Scientist: The target is an RNA 2',3'-cyclic phosphodiesterase from Bacillota: MRLFVAVTFTESIKTAVYEVEERLRQYCNGGTFTNRENLHLTVVFIGETNRIEEVKQAMNGAVSKIAAEPFLITINGLGKFRRNEGDIYWMGIEKQEVLWKLQKALVKELKEAGFYDIDDREYKPHLTLGRRVRVKNDFHEKEFAKDIPSLKMEVGKISLMKSERVNGKLVYTEIYHTIIHC

The starting nanobody, numbered sequentially like the target, is: QVQLQESGGGLVQAGGSLRLSCAASGGTSDIFYMAWFRQAPGKAREFAAGIRRGGTMKDYEDSVKGRFTISRDNAKNTMYLQMNSLKPEDTAVYYCAAVEDPGFENTDDYDDWEYWGKGTQVTVSS

The predicted pose of the binder on its target:
């Protein structure tokens, strides 16, 4: 299974983010934009593995060590990564100590479980809106960003997601989650 | 910007071997995952083999498993594909691909690969 660990969004957050994505599309000559149902915040990319139980144990261990209660994240802003084939556009996550510590703990747990190649670079959380994006000449990023809302969401779990193609469509399925208890 | 340059393609008889190289340049320190795709005549470009920066996690398409070996030399920013026991069905243009984004989730999706080489031809004769 191709796996990653994510924070999934409420329907209201998906709607608000998707409206930003749709508005961005109006200024674009090209790109592949994230389906509303696939909007998420990646915590750790795992990749192809059959060691599902070790991943579940790592998620439980990281949450138990770091996240004693649900916490708030703030989604806002517009950023991009520049790429040869067109840019990656995303909304940012404000610095949140628990989220960063949880990501670090999960990376550590996965490495101790034998996932030695887990990405241990500095965590740069972002909510991808589109890939291979090419903007029109009249796109003004700063003016566009003025109307992007600041969205707050409670994180009460982290989810183990399976990525697969079903009838040619990219589908993310939650196969497990770890609850963050009070 | 990252640039990828393939080499090592050519003509080989069935049962023979080739070693492909993909040299990466231009800000390569953040490349997380590299792969070889191949495109046979009249077919879609398909994933063949992939390798992470750490070099221990490797993925292979079933049709090449056991015959192809992917490897990576991070000091040289170069990925290799050792192709043994080559068959006429392995005839294709082989493309190097790379990704930096830590949110990368879809290794078989063309749109999730951020950088591409121009390809190198491999031809396996009967």
């Amino acid at each position: 299974m191709r796996l990653f660990v994510a924070v999934t969004f409420t329907e209201s957050i998906k709607t608000a983010v998707y409206e930003v994505e749709e508005r961005l599309r109006q200024y674009c000559n090209g790109g592949t934009f994230t389906n509303r149902e696939n909007l998420h915040l990646t915590v750790v990319f795992i990749g192809e593995t059959n060691r599902i139980e070790e991943v579940k144990q790592a998620m439980n261990g990281a949450v138990s060590k770091i996240a004693a209660e649900p916490f708030l994240i703030t989604i806002n802003g517009l950023g991009k990564f520049r790429r040869n084939e067109g840019d990656i556009y995303w909304m940012g996550i404000e610095k949140q100590e628990v989220l960063w510590k949880l990501q670090k703990a999960l990376v550590k747990e996965l490495k101790e479980a034998g996932f030695y190649d887990i990405d241990d670079r500095e965590y740069k959380p972002h909510l991808t809106l589109g890939r291979r994006v090419r903007v029109k000449n009249d796109f003004h990023e700063k003016e566009f960003a003025k109307d992007i809302p600041s969205l707050k969401m409670e994180v009460g779990k982290i989810s183990l997601m399976k990525s697969e193609r079903v009838n040619g469509k990219l589908v993310y399925t939650e196969i497990y989650h770890t609850i963050i208890h009070c | 910007q990252v640039q990828l340059q393939e080499s090592g393609g050519g003509l080989v008889q069935a049962g023979g071997s080739l070693r492909l190289s993909c040299a990466a340049s231009g800000g390569t320190s953040d490349i997380f995952y590299m792969a070889w795709f191949r495109q046979a005549p009249g077919k879609a470009r398909e994933f063949a083999a992939g390798i992470r920066r750490g070099g221990t996690m490797k993925d292979y398409e079933d049709s090449v498993k056991g015959r192809f070996t992917i490897s990576r030399d991070n000091a040289k920013n170069t990925m290799y594909l050792q192709m043994n026991s080559l068959k006429p069905e392995d005839t294709a243009v082989y493309y190097c691909a790379a990704v930096e984004d830590p949110g990368f989730e879809n290794t078989d999706d063309y749109d999730d690969w951020e950088y591409w080489g121009k390809g190198t031809q491999v031809t396996v004769s009967s």

Colleague: Every structure and effect on binding here is a computer prediction, not a measurement.

Scientist: The first trial is I31T+F32L+E114L. In CDR1, Ile31 has no steady contact and Phe32 packs on target Phe45 and Asp119. In CDR3, Glu114 touches target Ile88 and forms a salt bridge with Arg83. What happens?

Colleague: The combination is expected to hurt badly, and no reliable pose emerges. Leucine cannot pair with target Arg83, which may contribute, but the three effects cannot be separated.

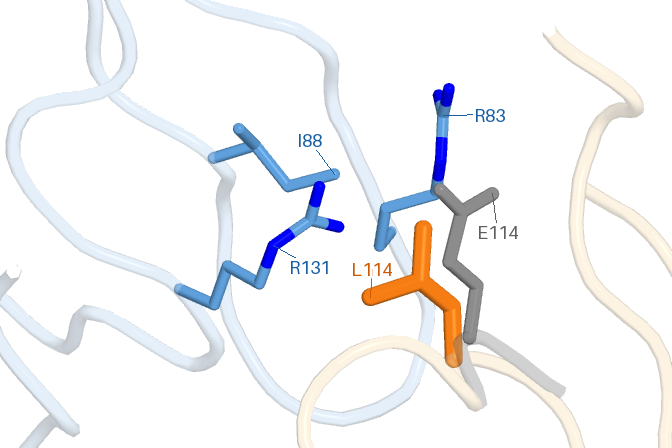
E114L, overlaid on the parent's pose, near target Arg83 and Ile88, with the old side chain gray, the new orange and the target blue. These views use one predicted model apiece and draw its polar contacts as dashes; only those that persist from model to model count as bonds in the text.

Scientist: What about R52G+E105T+E114D? Arg52 in CDR2 touches target Phe45, Asp117 and the Ile46 backbone. Glu105 in CDR3 packs on target Phe4 and hydrogen-bonds to Arg2, His40 and Thr42, while Glu114 pairs with target Arg83.

Colleague: This comes out ahead in the prediction and becomes the parent. Thr105 packs on target Thr42 and hydrogen-bonds to Tyr172, and Asp114 keeps the salt bridge. Gly52 makes little contact, but binder Tyr33 now reaches target Phe45 and the Asp117 backbone, perhaps using space the arginine vacates.

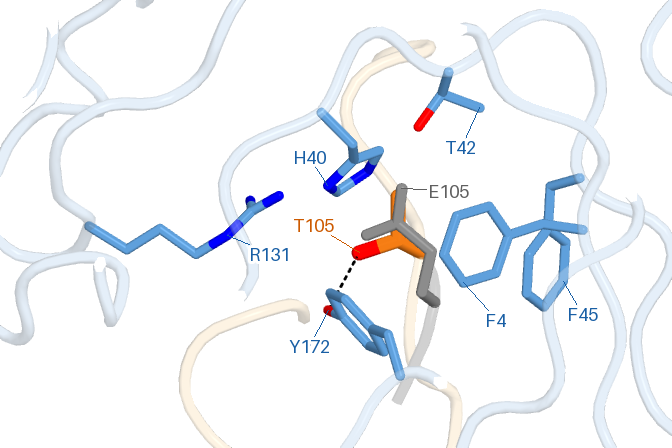
E105T among target Phe4, His40, Thr42 and Tyr172.

Scientist: From that parent, how does F32A+Y33F+T105P fare? Phe32 now lies against target Ile118, Asp119 and Arg121, while Tyr33 and Thr105 have the contacts you just described.

Colleague: It is predicted to be strongly deleterious, with no dependable pose. Alanine removes a packing ring and proline constrains the CDR3 backbone, either of which might matter.

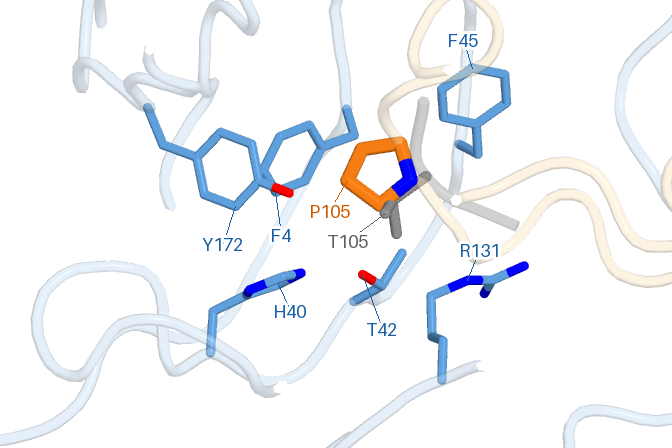
T105P near target Phe4, Thr42 and Tyr172.

Scientist: And Y33R+T56H+D59R? Tyr33 packs on target Phe45. In CDR2, Thr56 hydrogen-bonds to target Asp117, and Asp59 pairs with target Arg2 while sitting beside Glu48.

Colleague: That falls far behind in the prediction, and the pose shifts. His56 packs on target Tyr116 and Asp117, keeping only its backbone hydrogen bond, and Arg33 just grazes target Phe45. Arg59 faces target Arg2, so trading attraction for repulsion is a plausible cost.

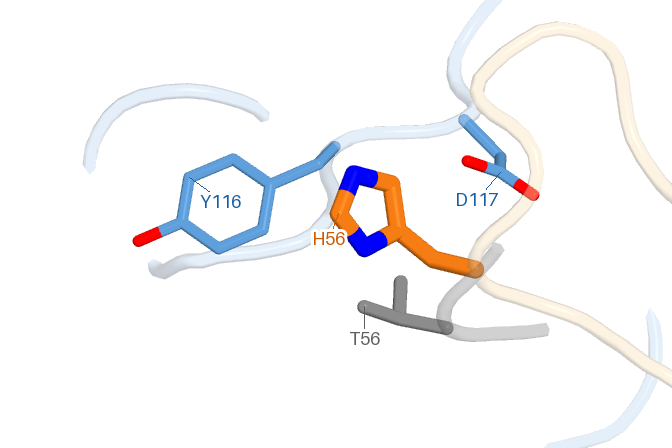
T56H beside target Tyr116 and Asp117.

Scientist: Consider Y33W+T56L+F104I. Tyr33 and CDR3's Phe104 both rest on target Phe45, and Thr56 bonds to target Asp117.

Colleague: The prediction has it far behind, without a trustworthy pose. Leucine offers target Asp117 no hydroxyl, and tryptophan may be too bulky, but no single substitution can be blamed.

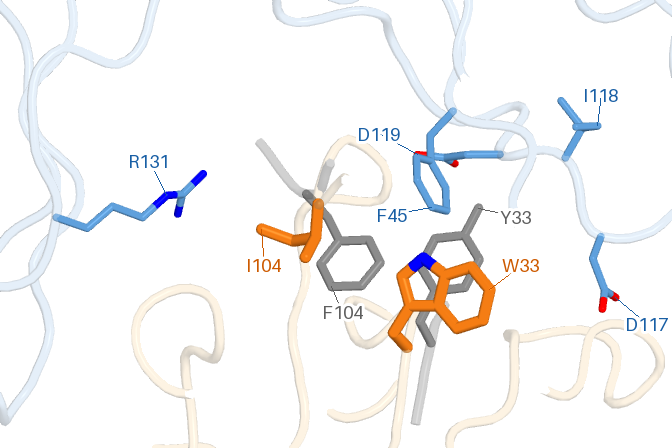
Y33W and F104I around target Phe45 and Asp117.

Scientist: What of F32Y+Y33V+D111W? Phe32 touches target Ile118, Asp119 and Arg121, and Tyr33 touches Phe45 and Asp117. Asp111 in CDR3 hydrogen-bonds to target Thr32, lies against Arg131 and pairs with Arg132.

Colleague: These are expected to hurt greatly, and the placement becomes uncertain. Putting a large neutral ring where a carboxylate meets two arginines could be part of the trouble.

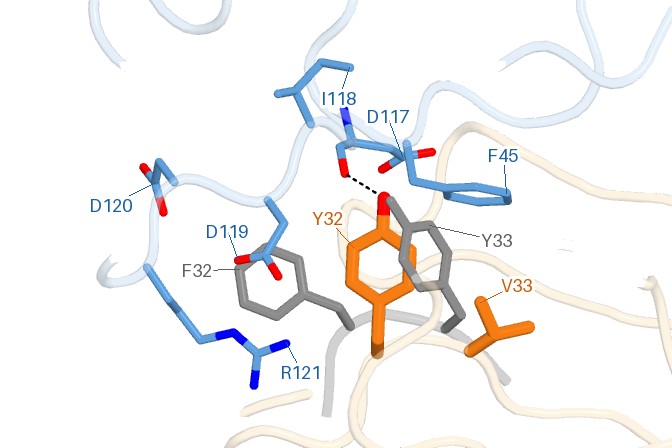
F32Y and Y33V near target Phe45 and Asp117 through Arg121.

Scientist: Suppose the same Phe32 substitution comes in F32Y+Y110L+D114N. Tyr110 in CDR3 hydrogen-bonds to target Glu85 and Arg132, and Asp114 pairs with target Arg83.

Colleague: The set is predicted to be very deleterious. Tyr32 gains hydrogen bonds to the target backbone at Asp117 and Asp119, but Leu110 finds no steady partner, and Asn114 touches target Arg83 without a salt bridge. Those CDR3 losses may outweigh the gain.

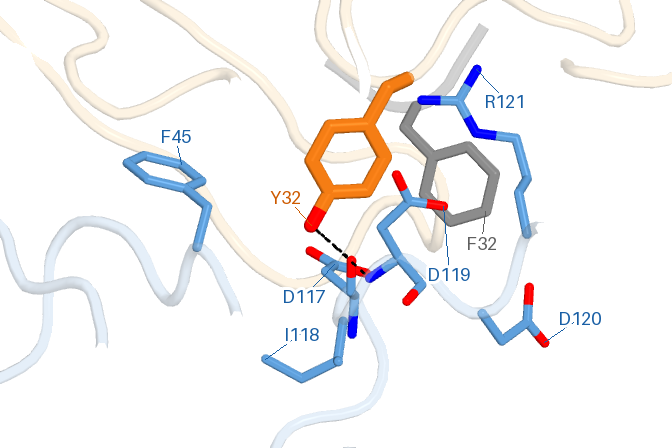
F32Y beside target Asp117, Ile118 and Asp119.

Scientist: How about D30Q+Y33M+G103S? In CDR1, Asp30's backbone bonds to target Arg121, and Tyr33 contacts target Phe45 and Asp117. Gly103 in CDR3 only brushes target His126 and Arg131.

Colleague: This is expected to help a great deal, and it is the new parent. Gln30 keeps the backbone bond, and Met33 still packs on target Phe45. Ser103 packs on target His126 and bonds through its backbone to Arg131, while binder Thr105 gains target Phe4 and Ser163. CDR3 may be better seated, though none of the three can take sole credit.

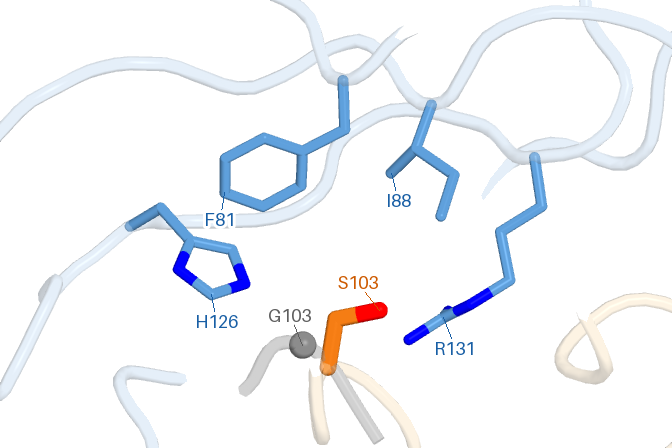
G103S near target His126 and Arg131.

Scientist: Building on that, what does D59H+T105G+N106T do? Asp59 pairs with target Arg2. Thr105 contacts target Phe4, His40, Ser163 and Tyr172, and its neighbor Asn106 hydrogen-bonds to target Arg2 and Ser163 and packs on Leu170.

Colleague: It comes out far behind in the prediction. His59 loses the salt bridge, Gly105 makes only backbone bonds, and Thr106 holds target Arg2 and Leu170 but not Ser163. The grip on these strands probably loosens.

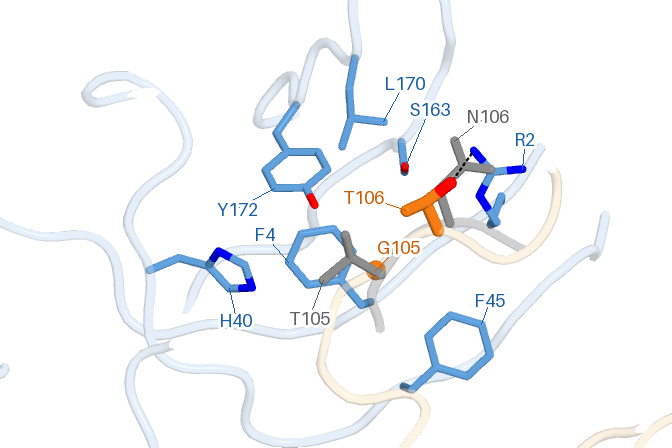
T105G and N106T near target Arg2, Ser163, Leu170 and Tyr172.

Scientist: Take G54E+G55R+T56S in CDR2. All three original residues bond to target Asp117 through their backbones, and Thr56 adds its hydroxyl.

Colleague: A large loss is predicted. Yet those bonds survive, and Glu54 and Ser56 add packing on target Tyr116, so the local contacts do not explain it. Farther away, binder Thr105 loses target Phe4, Ser163 and Tyr172, which may matter more.

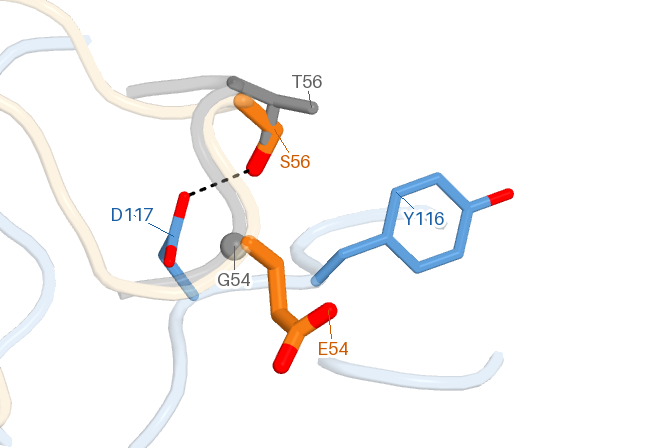
G54E and T56S beside target Tyr116 and Asp117.

Scientist: And T56R+E100M+D109Y? Thr56 bonds to target Asp117. In CDR3, Glu100's backbone bonds to target Arg121, and Asp109 pairs with target Arg165.

Colleague: This is expected to hurt severely, leaving no credible pose. Losing a hydroxyl and two negative charges could weaken several polar contacts at once.

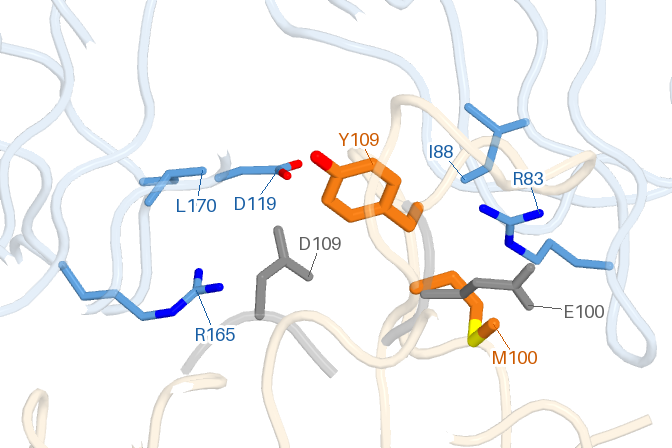
E100M and D109Y, overlaid on the parent's pose, near target Arg83 and Arg165.

Scientist: Where does F32A+T105P+N106D land? Phe32 packs on target Asp119, Thr105 sits against target Phe4, His40 and Tyr172, and Asn106 bonds to target Arg2 and Ser163.

Colleague: Far behind the parent in the prediction. Asp106 gains a salt bridge with target Arg2 but loses Ser163, while Ala32 and Pro105 hardly reach the target. One new charge pair apparently cannot replace that much contact.

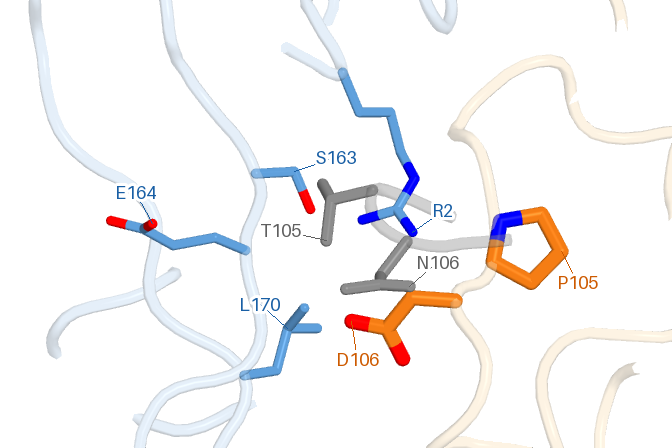
T105P and N106D, with the parent overlaid on the new pose, near target Arg2, Ser163 and Leu170.

Scientist: What happens with D59S+F104W+Y110Q? Asp59 pairs with target Arg2, Phe104 packs on target Phe45, and Tyr110 lies against target Arg132.

Colleague: It is predicted to be markedly deleterious. Trp104 leaves target Phe45 for His126 and Arg131, and Gln110 has no stable contact. Both Ser59 and binder Asp108 now lack salt bridges to target Arg2, likely weakening that anchor.

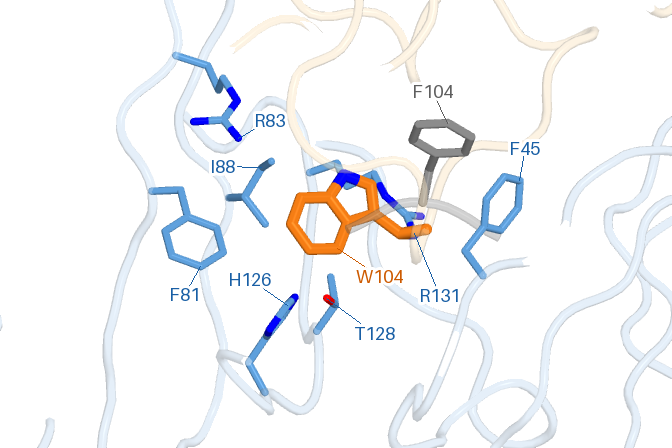
F104W among target Phe45, His126 and Arg131.

Scientist: Then T105Q+D109L+Y115L, all in CDR3? Thr105 packs on target Phe4 and bonds to Tyr172, Asp109 pairs with target Arg165, and Tyr115 skims target Asn84.

Colleague: The trio is expected to hurt substantially, and no convincing pose forms. Glutamine may fit threonine's niche poorly, and leucine cannot keep the charge pair, but the cause stays unresolved.

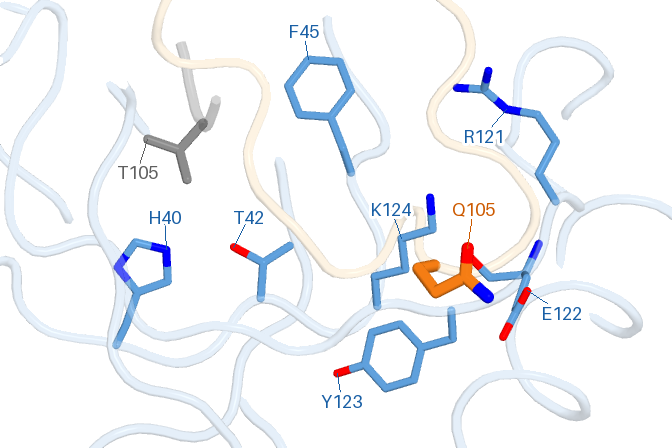
T105Q, overlaid on the parent's pose, with target His40, Thr42 and Phe45.

Scientist: How does F104V+T105A+N106L compare? Phe104 rests on target Phe45, while Thr105 and Asn106 hydrogen-bond to target Ser163 and to Tyr172 and Arg2, respectively.

Colleague: In the prediction it trails by a wide margin. Val104 moves to target Phe81, Ile88, His126 and Arg131, Leu106 takes over Phe45, and Ala105 makes almost no contact. Without its polar side chains, this stretch seems to slip out of place.

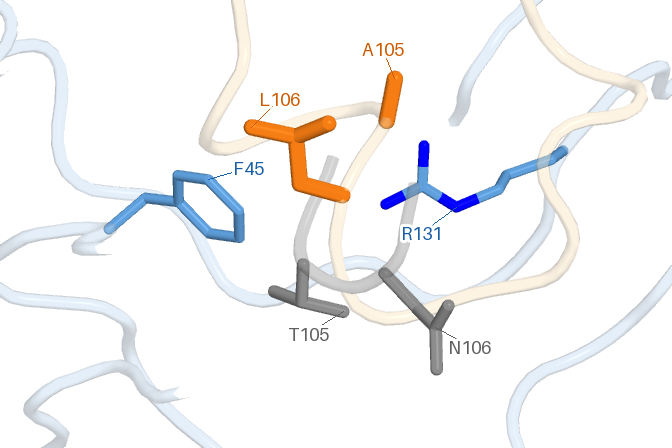
T105A and N106L, with the parent overlaid on the new pose, near target Phe45 and Arg131.

Scientist: What about F32L+G54K+D59E? Phe32 packs on target Asp119, Gly54's backbone bonds to target Asp117, and Asp59 pairs with target Arg2.

Colleague: This is predicted to be neutral, so the parent stays. Leu32 packs on target Asp119 and Arg121, Lys54 keeps the backbone bond and touches target Tyr116, and Glu59 retains the salt bridge. Each seems to preserve its predecessor's role, which also suggests F32L alone does not explain the first trial.

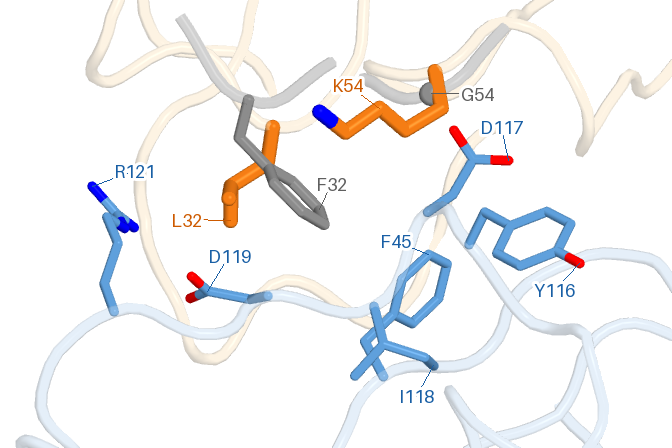
F32L and G54K near target Tyr116, Asp117, Asp119 and Arg121.

Scientist: And P102D+N106G+Y110F in CDR3? Pro102 packs on target Asp119, Asn106 bonds to target Arg2 and Ser163, and Tyr110 rests on target Arg132.

Colleague: The prediction puts it far behind, with no settled pose. Aspartate might repel target Asp119, and glycine removes the amide that bonds to the target's strands.

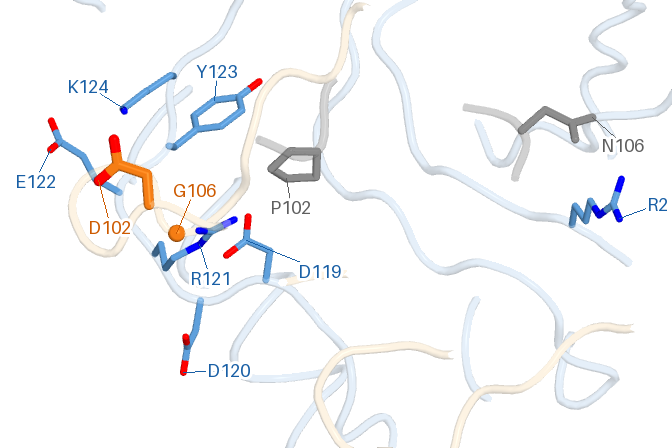
P102D and N106G, overlaid on the parent's pose, with target Arg2 and Asp119.

Scientist: What does F104I+T107V+D112V do in that loop? Phe104 packs on target Phe45, Thr107 hydrogen-bonds to target Arg2, and Asp112 forms a salt bridge with target Arg131.

Colleague: It is predicted to be beneficial and replaces the parent. Ile104 stays on target Phe45, Val107 packs on Arg2 and Val112 on Arg131, while binder Asp101 gains a hydrogen bond to target His126. Both arginines still pair with other binder aspartates, which may let the valines trade polar bonds for packing.

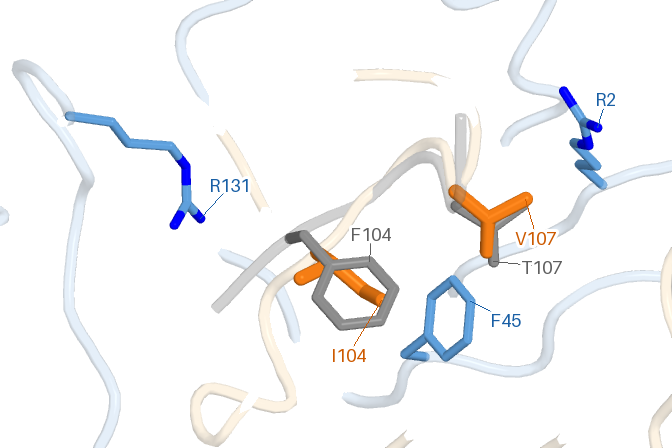
F104I and T107V near target Phe45 and Arg2.

Scientist: Which design is best overall?

Colleague: That one, carrying R52G+E105T+E114D, D30Q+Y33M+G103S and F104I+T107V+D112V. It is predicted to be far better than the start, with a confidently modelled interface: QVQLQESGGGLVQAGGSLRLSCAASGGTSQIFMMAWFRQAPGKAREFAAGIGRGGTMKDYEDSVKGRFTISRDNAKNTMYLQMNSLKPEDTAVYYCAAVEDPSITNVDDYDVWDYWGKGTQVTVSS

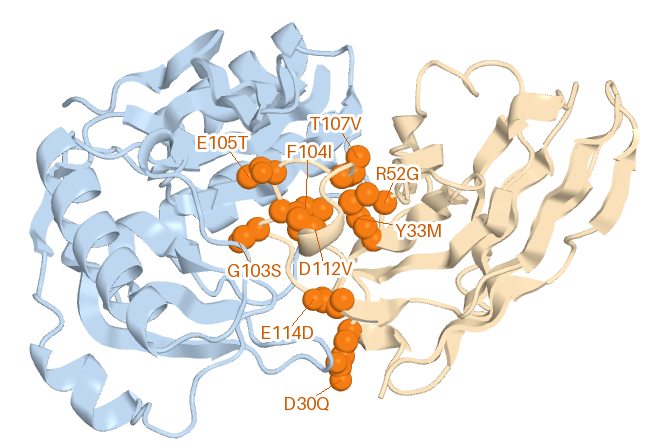
The final complex, with the target pale blue, the binder pale orange and side chains that differ from the start as orange spheres.

Scientist: So what does this target want from a binder?

Colleague: The predictions favor hydrophobic cover for target Phe45, from binder Phe32, Met33 and Ile104, and a CDR2 whose backbone and Thr56 hydroxyl hold target Asp117. They favor the compact polar pair Thr105 and Asn106 against target Arg2, Phe4, Ser163, Leu170 and Tyr172. Acidic side chains meet the target's arginines: binder 59 with Arg2, 108 with Arg2 and Arg165, 101 with Arg131, 111 with Arg132, and 114 with Arg83. Binder Tyr110 adds packing on target Arg132, while valine suits 107 and 112.

Because substitutions come in groups, the cautions are tentative. The predictions disfavor designs that lose the negative charge at binder 59, 109, 111 or 114, shrink Phe32 to alanine, put tryptophan at 33 or 104, or replace Thr56, Thr105, Asn106 or Tyr110.